Student: The target is a methyl-accepting transducer domain-containing protein from Eubacteriales.

Target sequence: MSNHEFLNHVIQFAPMIATVALRDTAVAVTDLERYLHYTPGIKLNHKVKAGDLLKPGSLVDKAMKNGEKSTAVADASLFGVPYVGTAIPIFDPVSREVIGSLFIGESTENQELLKNMSKELSDHVSEISTFTKDISGKAEVLSEFSSKLSELTLQFNAKIAEINSVTGIIKTIANKSNMLGINAAIESARIGEMGRGFAVVAEEISKLAKQSADSVVSIASMAGEIMKDSDEIKTESGTMSQLSGEINGILGGLSQNVESIYGMVEELYSLSESM

Starting minibinder: SSRRDREDAIVFAEFKAFRRNGGPSYLSSLSPEDQRRFRRRMRRFGRRNGMSDEDVREALSGSPSSESYQQFLLLYIYAEDEFQRNHSNSDLII

Modelled complex:
Amino acid sequence: MSNHEFLNHVIQFAPMIATVALRDTAVAVTDLERYLHYTPGIKLNHKVKAGDLLKPGSLVDKAMKNGEKSTAVADASLFGVPYVGTAIPIFDPVSREVIGSLFIGESTENQELLKNMSKELSDHVSEISTFTKDISGKAEVLSEFSSKLSELTLQFNAKIAEINSVTGIIKTIANKSNMLGINAAIESARIGEMGRGFAVVAEEISKLAKQSADSVVSIASMAGEIMKDSDEIKTESGTMSQLSGEINGILGGLSQNVESIYGMVEELYSLSESM
Amino acid sequence: SSRRDREDAIVFAEFKAFRRNGGPSYLSSLSPEDQRRFRRRMRRFGRRNGMSDEDVREALSGSPSSESYQQFLLLYIYAEDEFQRNHSNSDLII
Repeated sequence: MSNHEFLNHVIQFAPMIATVALRDTAVAVTDLERYLHYTPGIKLNHKVKAGDLLKPGSLVDKAMKNGEKSTAVADASLFGVPYVGTAIPIFDPVSREVIGSLFIGESTENQELLKNMSKELSDHVSEISTFTKDISGKAEVLSEFSSKLSELTLQFNAKIAEINSVTGIIKTIANKSNMLGINAAIESARIGEMGRGFAVVAEEISKLAKQSADSVVSIASMAGEIMKDSDEIKTESGTMSQLSGEINGILGGLSQNVESIYGMVEELYSLSESM
Repeated sequence: SSRRDREDAIVFAEFKAFRRNGGPSYLSSLSPEDQRRFRRRMRRFGRRNGMSDEDVREALSGSPSSESYQQFLLLYIYAEDEFQRNHSNSDLII
């Protein structure tokens, strides 16, 4: 059987390889010098024609010169589609000499898509993980702030107790001053005309004592309002502490989701490697 | 290819084997000398890519859900993809 006759049989089978392939597949058959047949894939097309010369150092050239299978991986830059090329030498069935080659290019577009999706998902999840840590740090600051507010309310309550003590003393002074004024006014009335100057002073003392008592009432009312405000701050501080705890709970759930998505990333990347 | 390219190719093959064969249990199944070589290559790879030796050690000994493992996996994915892109364009003629 002649070399050309055997190669012609291989050429007749070549389109069937592309037809039954599950991936986008291109097929070529060569003799020692030229391409004899080319079936492009749907997207994968090397733009080779029957009769074209082989290029020195090409995959088919290497396979024929070495007398063994040769493989190579291509990205999309050369022919617009990433693929794995496989070339095997074709031996004459009688002489056992190399008479040509068979080339199969198989698209890796789906594997590259999975790889790229894994990378993009990794970037997004890494960013979410960073946000989770930042929010956790802010929740810690919120909890610390809540504790400081609670401590401040204790200090306010202590100062209010001091104010109430001082106002109690001033109230006593005001009441005693009023009684002294009243007593002086009575005595001034008893001595008649000689006591008129004393009566003016006594009335002024009683007036000042009443003003002091009214001022104490006003201070006591303000201290009561500050105590109420302090209690509200304490309640709001407790709410802040509870919110910090709730944020940490949500972050725990989010961290579990991040871990799950990293598992999916590894699975997608492993699938891209095994396909 | 350069000496770095050869070292990177070994790192990619070894970490792939690590991931596919049970991670820390795979590493424990190697001889003590092979374990030391594996860890040394992974630490060197980590340093070139901004990851400390301690974080790499944690990545290799911890669960797949550990933060250090996730960081190492991300570095591996990017470096391996870039390596493949840089080495495919020079070799392909039908």

All structures and outcomes here are computed predictions, untested by experiment.

Imagine the starting binder with P24A+S65R+I93P. How does its affinity compare?

Tutor: Predicted affinity is higher, so this becomes the reference. In the binder's tail, Ile93 lies against target Lys55 and Ser58, whereas Pro93 meets Leu78 and Phe79, greasy partners for its ring. Arg65 only grazes target Glu259, and position 24 makes no steady contact either way. No single change can take the credit.

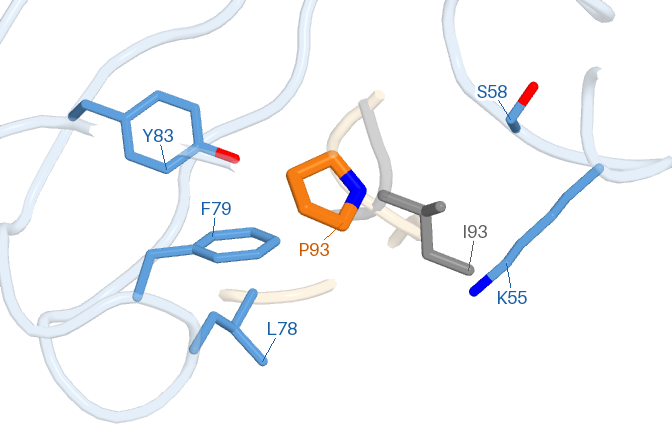
I93P near target Lys55, Ser58, Leu78 and Phe79, with the old side chain gray, the new one orange and target residues blue. The close-ups each come from a single predicted structure, whose polar contacts are dashed; the text goes by what most predictions agree on, which may be fewer bonds.

Student: Does R65P+Y69D improve on that reference?

Tutor: No, predicted binding declines, and the model cannot place the binder reliably. Tyr69, in the binder's fifth helix, rests against and hydrogen-bonds to target Glu266. Aspartate would bring a like charge there, while proline could stiffen the preceding loop.

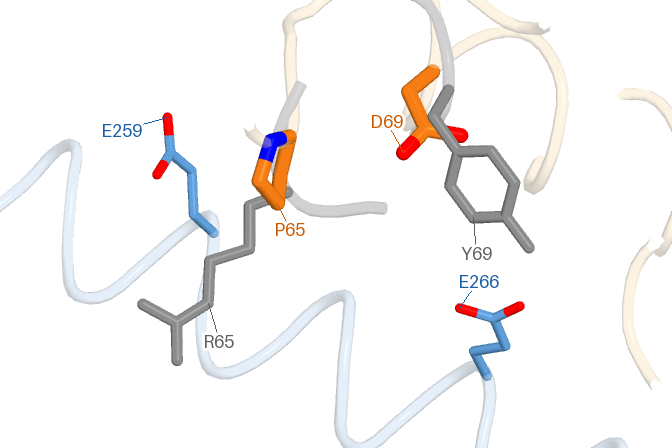
R65P and Y69D beside target Glu259 and Glu266.

Student: Could R19L+R85I+I94L boost binding?

Tutor: No, it is predicted to reduce binding sharply, leaving no trustworthy arrangement. Arg19, in the binder's first helix, forms salt bridges with target Glu266 and Glu273, which leucine cannot. Terminal Ile94 nestles among target Tyr35, Tyr38, His46, Val48 and Phe103, where shape may matter. Any relief from moving Arg85's charge away from target Lys119 apparently falls short.

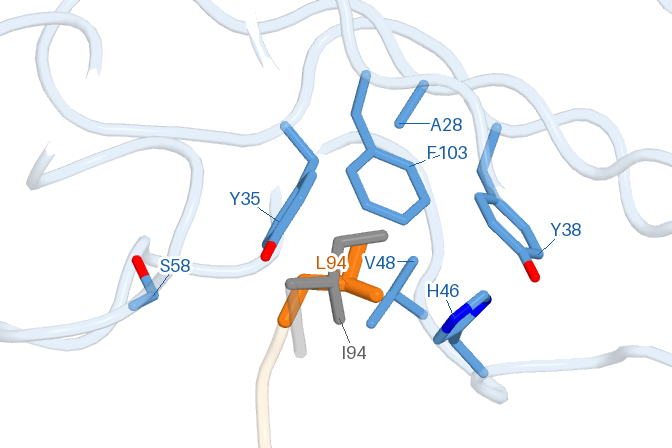
I94L among target Tyr35, Tyr38, His46, Val48 and Phe103.

Student: Is E67F+E80Q+P93E better, worse or the same?

Tutor: Worse in the prediction, with the binder's position uncertain. Phenylalanine cannot keep Glu67's salt bridge to target Lys133, and Glu93 would offer a charge to target Leu78 and Phe79. Gln80 could in principle preserve Glu80's hydrogen bond to target Tyr269.

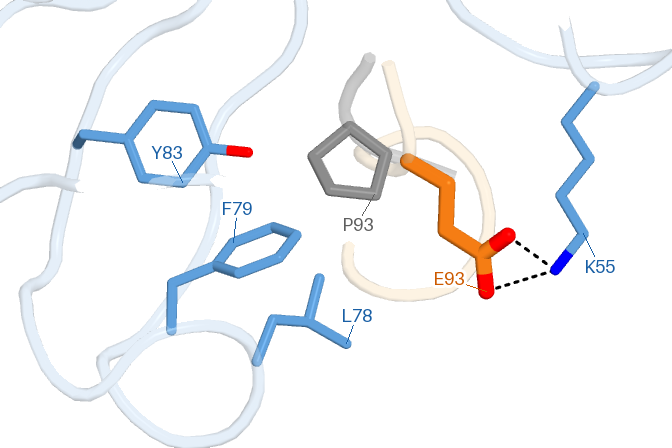
P93E near target Leu78 and Phe79.

Student: Suppose the only difference is I77L+E80Y+Q84N. What happens to affinity?

Tutor: Computed affinity is much lower, and no dependable complex emerges. All three sit in the binder's fifth helix. Ile77 contacts target Lys119 and Tyr269, and a differently branched leucine with a bulky Tyr80 nearby may fit poorly. Gln84 only brushes target Lys115, so it has little to lose.

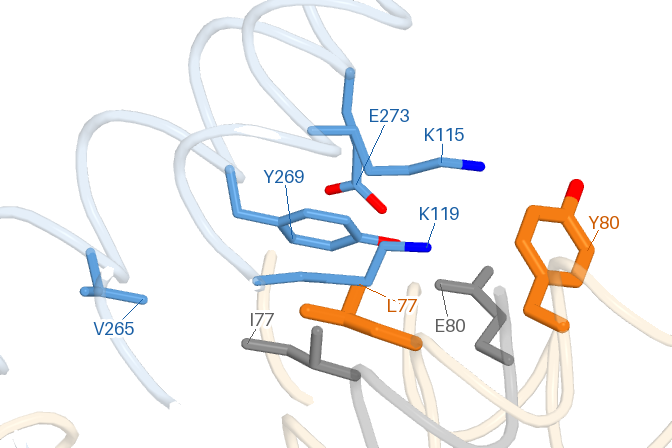
I77L and E80Y near target Lys119, Tyr269 and Glu273.

Student: Does binding improve with Y76I+E80M?

Tutor: No, it is expected to decline, and the docking is unresolved. Binder Tyr76 leans on target Tyr269 and hydrogen-bonds to Glu273, while binder Glu80 bonds to Tyr269. Nonpolar replacements would give up those bonds, a plausible cost.

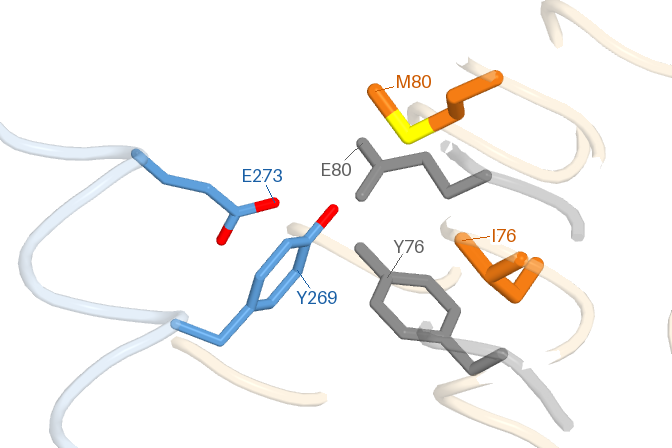
Y76I and E80M beside target Tyr269 and Glu273.

Student: Might Y76H+I77F+Q84Y strengthen binding?

Tutor: No, the model predicts a steep drop and finds no convincing placement. His76 may be too short to reach target Glu273, and a rigid Phe77 may crowd target Lys119 and Tyr269. Tyr84 adds further bulk near target Lys115.

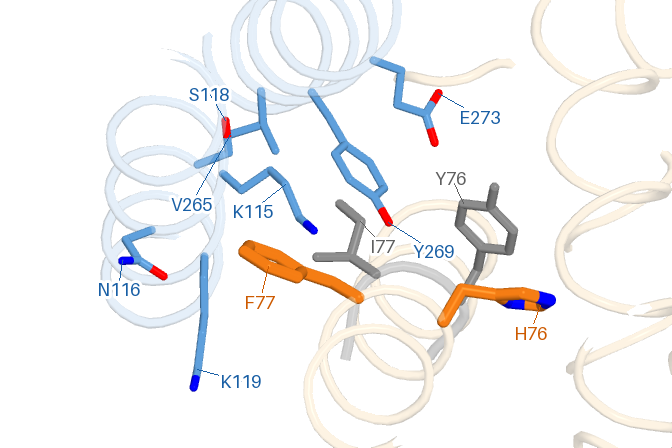
Y76H and I77F near target Lys119, Tyr269 and Glu273.

Student: Where does E80R+Q84V stand against the reference?

Tutor: About the same by prediction, so it is not carried forward. Arg80 loses the hydrogen bond to target Tyr269 but removes a like charge near target Glu273, and these effects may cancel. Val84 skims target Val73, and binder Asn89 loses its bonds to target Asp75. Glu80 thus seems dispensable, so its loss alone may not explain the earlier declines.

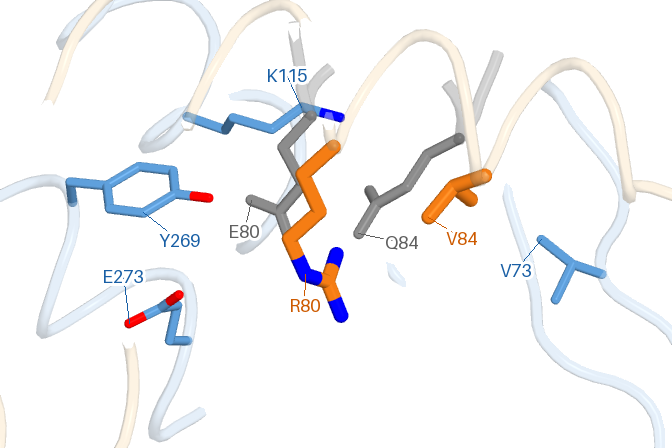
E80R and Q84V near target Val73, Lys115, Tyr269 and Glu273.

Student: Picture a version with R19K+D81E+S90N. How does its affinity compare?

Tutor: Far lower in the prediction, with no reliable binding geometry, although every charge is preserved. Lys19 may not reproduce arginine's network with target Glu266, Ser270 and Glu273. Asp81 pairs with target Lys115 and Lys119, and a longer glutamate could disturb that spacing. Ser90, in the tail, has no lasting contact.

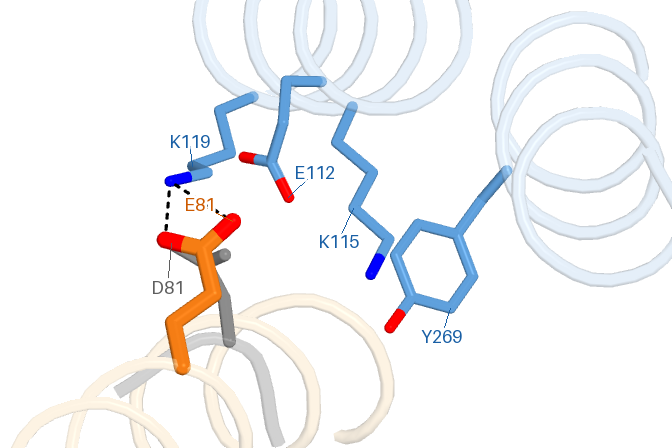
D81E near target Glu112, Lys115 and Lys119.

Student: Does the L73F+I77M version bind better?

Tutor: Yes, predicted binding improves greatly, and this is the new reference. Leu73 contacts target Glu266, and Phe73 also reaches Tyr269. Met77 keeps isoleucine's contacts with target Lys119 and Tyr269 and adds Ser118 and Val265. The ring and the flexible, unbranched chain probably fill the space between the target's helices more fully, though their contributions cannot be separated.

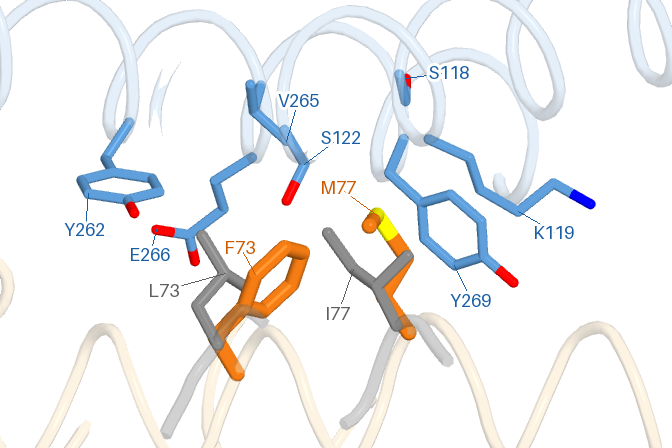
L73F and I77M against target Ser118, Lys119, Val265, Glu266 and Tyr269.

Student: Could M77W+Y78T+D81W raise affinity?

Tutor: No, a large loss is predicted, and the binder's location becomes doubtful. Tryptophan may be too big for Met77's niche. Thr78 probably cannot match Tyr78's hydrogen bond to target Asp123, and Trp81 forfeits the salt bridge to target Lys119.

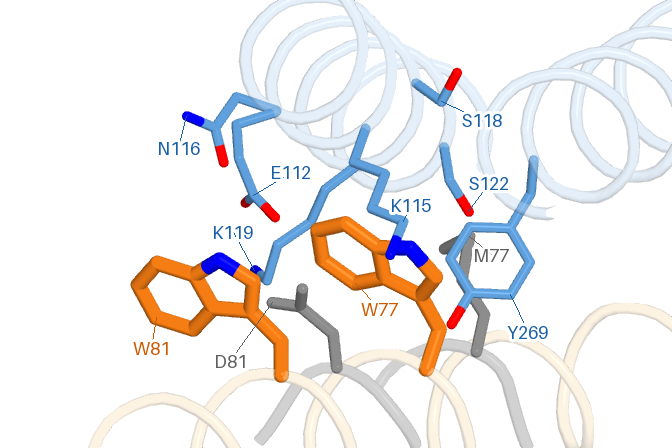
M77W and D81W near target Lys115, Ser118, Lys119 and Tyr269.

Student: Is M51F+Q70F+L74Q better, worse or level?

Tutor: Better, the model predicts, and it becomes the reference. In the binder's fifth helix, Gln70 and Leu74 both touch target Tyr262. Phe70 keeps that contact and extends to Ser122, Val125 and Val265, while Gln74 hydrogen-bonds to target Ser122, Asp123 and Ser126. The swap appears to match a ring to a mostly greasy patch and an amide to a polar one, although binder Tyr76 loses some packing. Loop position 51 has no steady target contact before or after.

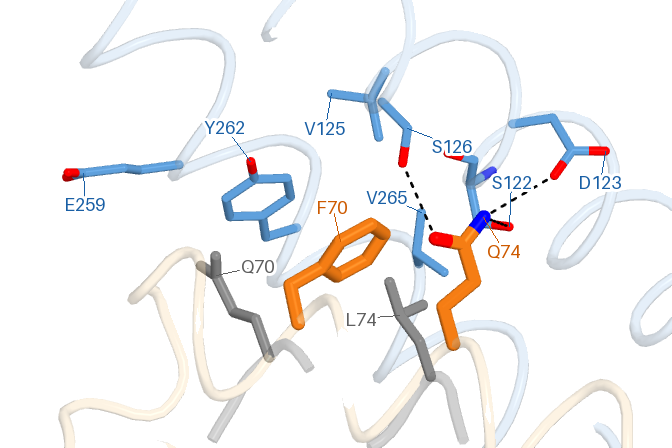
Q70F and L74Q near target Ser122, Asp123, Val125, Ser126, Tyr262 and Val265.

Student: Imagine adding R65A+E80K+P93Q. Where does affinity go?

Tutor: Far down in the prediction, with no credible docking. Alanine would shed Arg65's contact with target Glu259, and Lys80 would replace the hydrogen-bond partner of target Tyr269. Yet the similarly charged Arg80 is tolerated earlier, and Pro93 now only skirts target Lys55, Ser58 and Leu59. The contacts do not readily explain so large a fall.

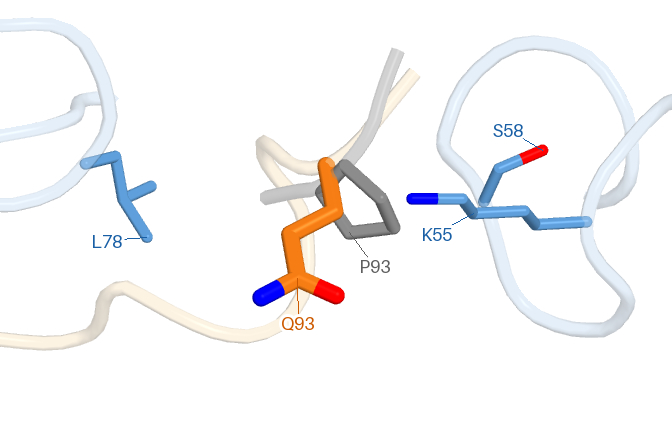
P93Q near target Lys55, Ser58 and Leu78.

Student: Compared with the reference, does Q74E+M77I improve binding?

Tutor: No, modelled binding declines. Glu74 still bonds to target Ser122 and Ser126, but faces Asp123 with a like charge instead of a hydrogen bond. Returning to Ile77 loses target Ser118 and Val265, and binder Tyr76 loses its bond to target Glu273. Repulsion and thinner packing may both contribute.

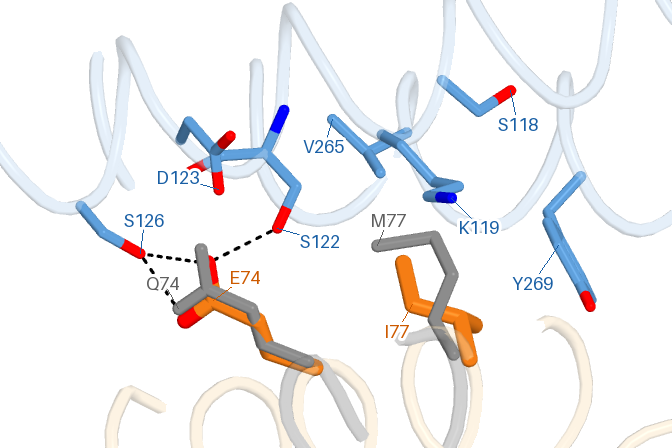
Q74E and M77I near target Ser118, Ser122, Asp123, Ser126 and Val265.

Student: Could K16R+S88A boost binding?

Tutor: No, predicted binding stays about level, so the reference stands. In the first helix, Arg16 turns lysine's simple contact with target Glu273 into a salt bridge. In the tail, Ala88 sits more closely against target Val73 than serine does. These apparent gains bring no clear benefit, perhaps because binder Arg19 already pairs with that glutamate.

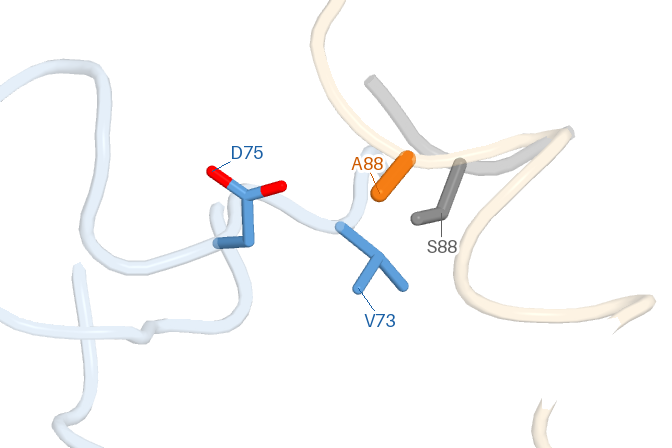
S88A beside target Val73 and Asp75.

Student: Which design is best overall?

Tutor: The one combining P24A+S65R+I93P, L73F+I77M and M51F+Q70F+L74Q. It is predicted to bind far better than the start, with a confidently modelled interface.

Final sequence: SSRRDREDAIVFAEFKAFRRNGGASYLSSLSPEDQRRFRRRMRRFGRRNGFSDEDVREALSGSPRSESYFQFFQLYMYAEDEFQRNHSNSDLPI

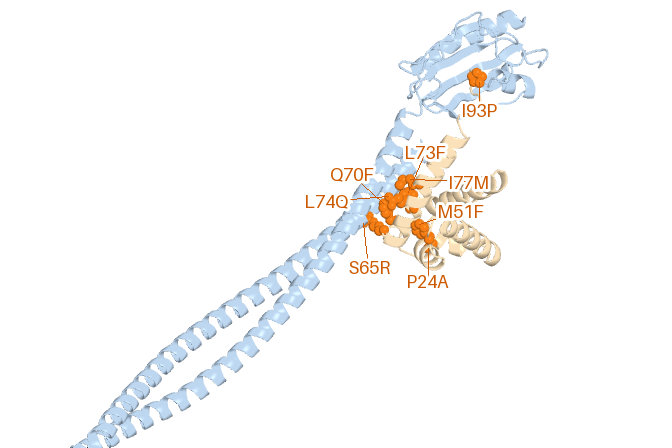
The final complex, with the target pale blue, the binder pale orange and side chains that differ from the start as orange spheres.

Student: What does this target want from a binder?

Tutor: The predictions favor a fifth helix with aromatic rings at 70 and 73 and a flexible methionine at 77, together covering target Val125, Tyr262, Val265 and Tyr269. Beside them, a neutral amide at 74 suits target Ser122, Asp123 and Ser126.

Around that core, they favor keeping binder Tyr69, Tyr76 and Tyr78 for hydrogen bonds, and Arg19, Glu67 and Asp81 for salt bridges to target Glu273, Lys133 and the Lys115–Lys119 pair. The tail supplies a second anchor, with Ile94 among the target's aromatic residues. Binder positions 16, 80, 84 and 88 tolerate some variation.

Every step changes several residues, so these preferences are inferences. The predictions argue against acids facing target Asp123 or Glu266, large rings at binder position 77, and assuming that a conservative swap at 19, 81 or 94 is harmless.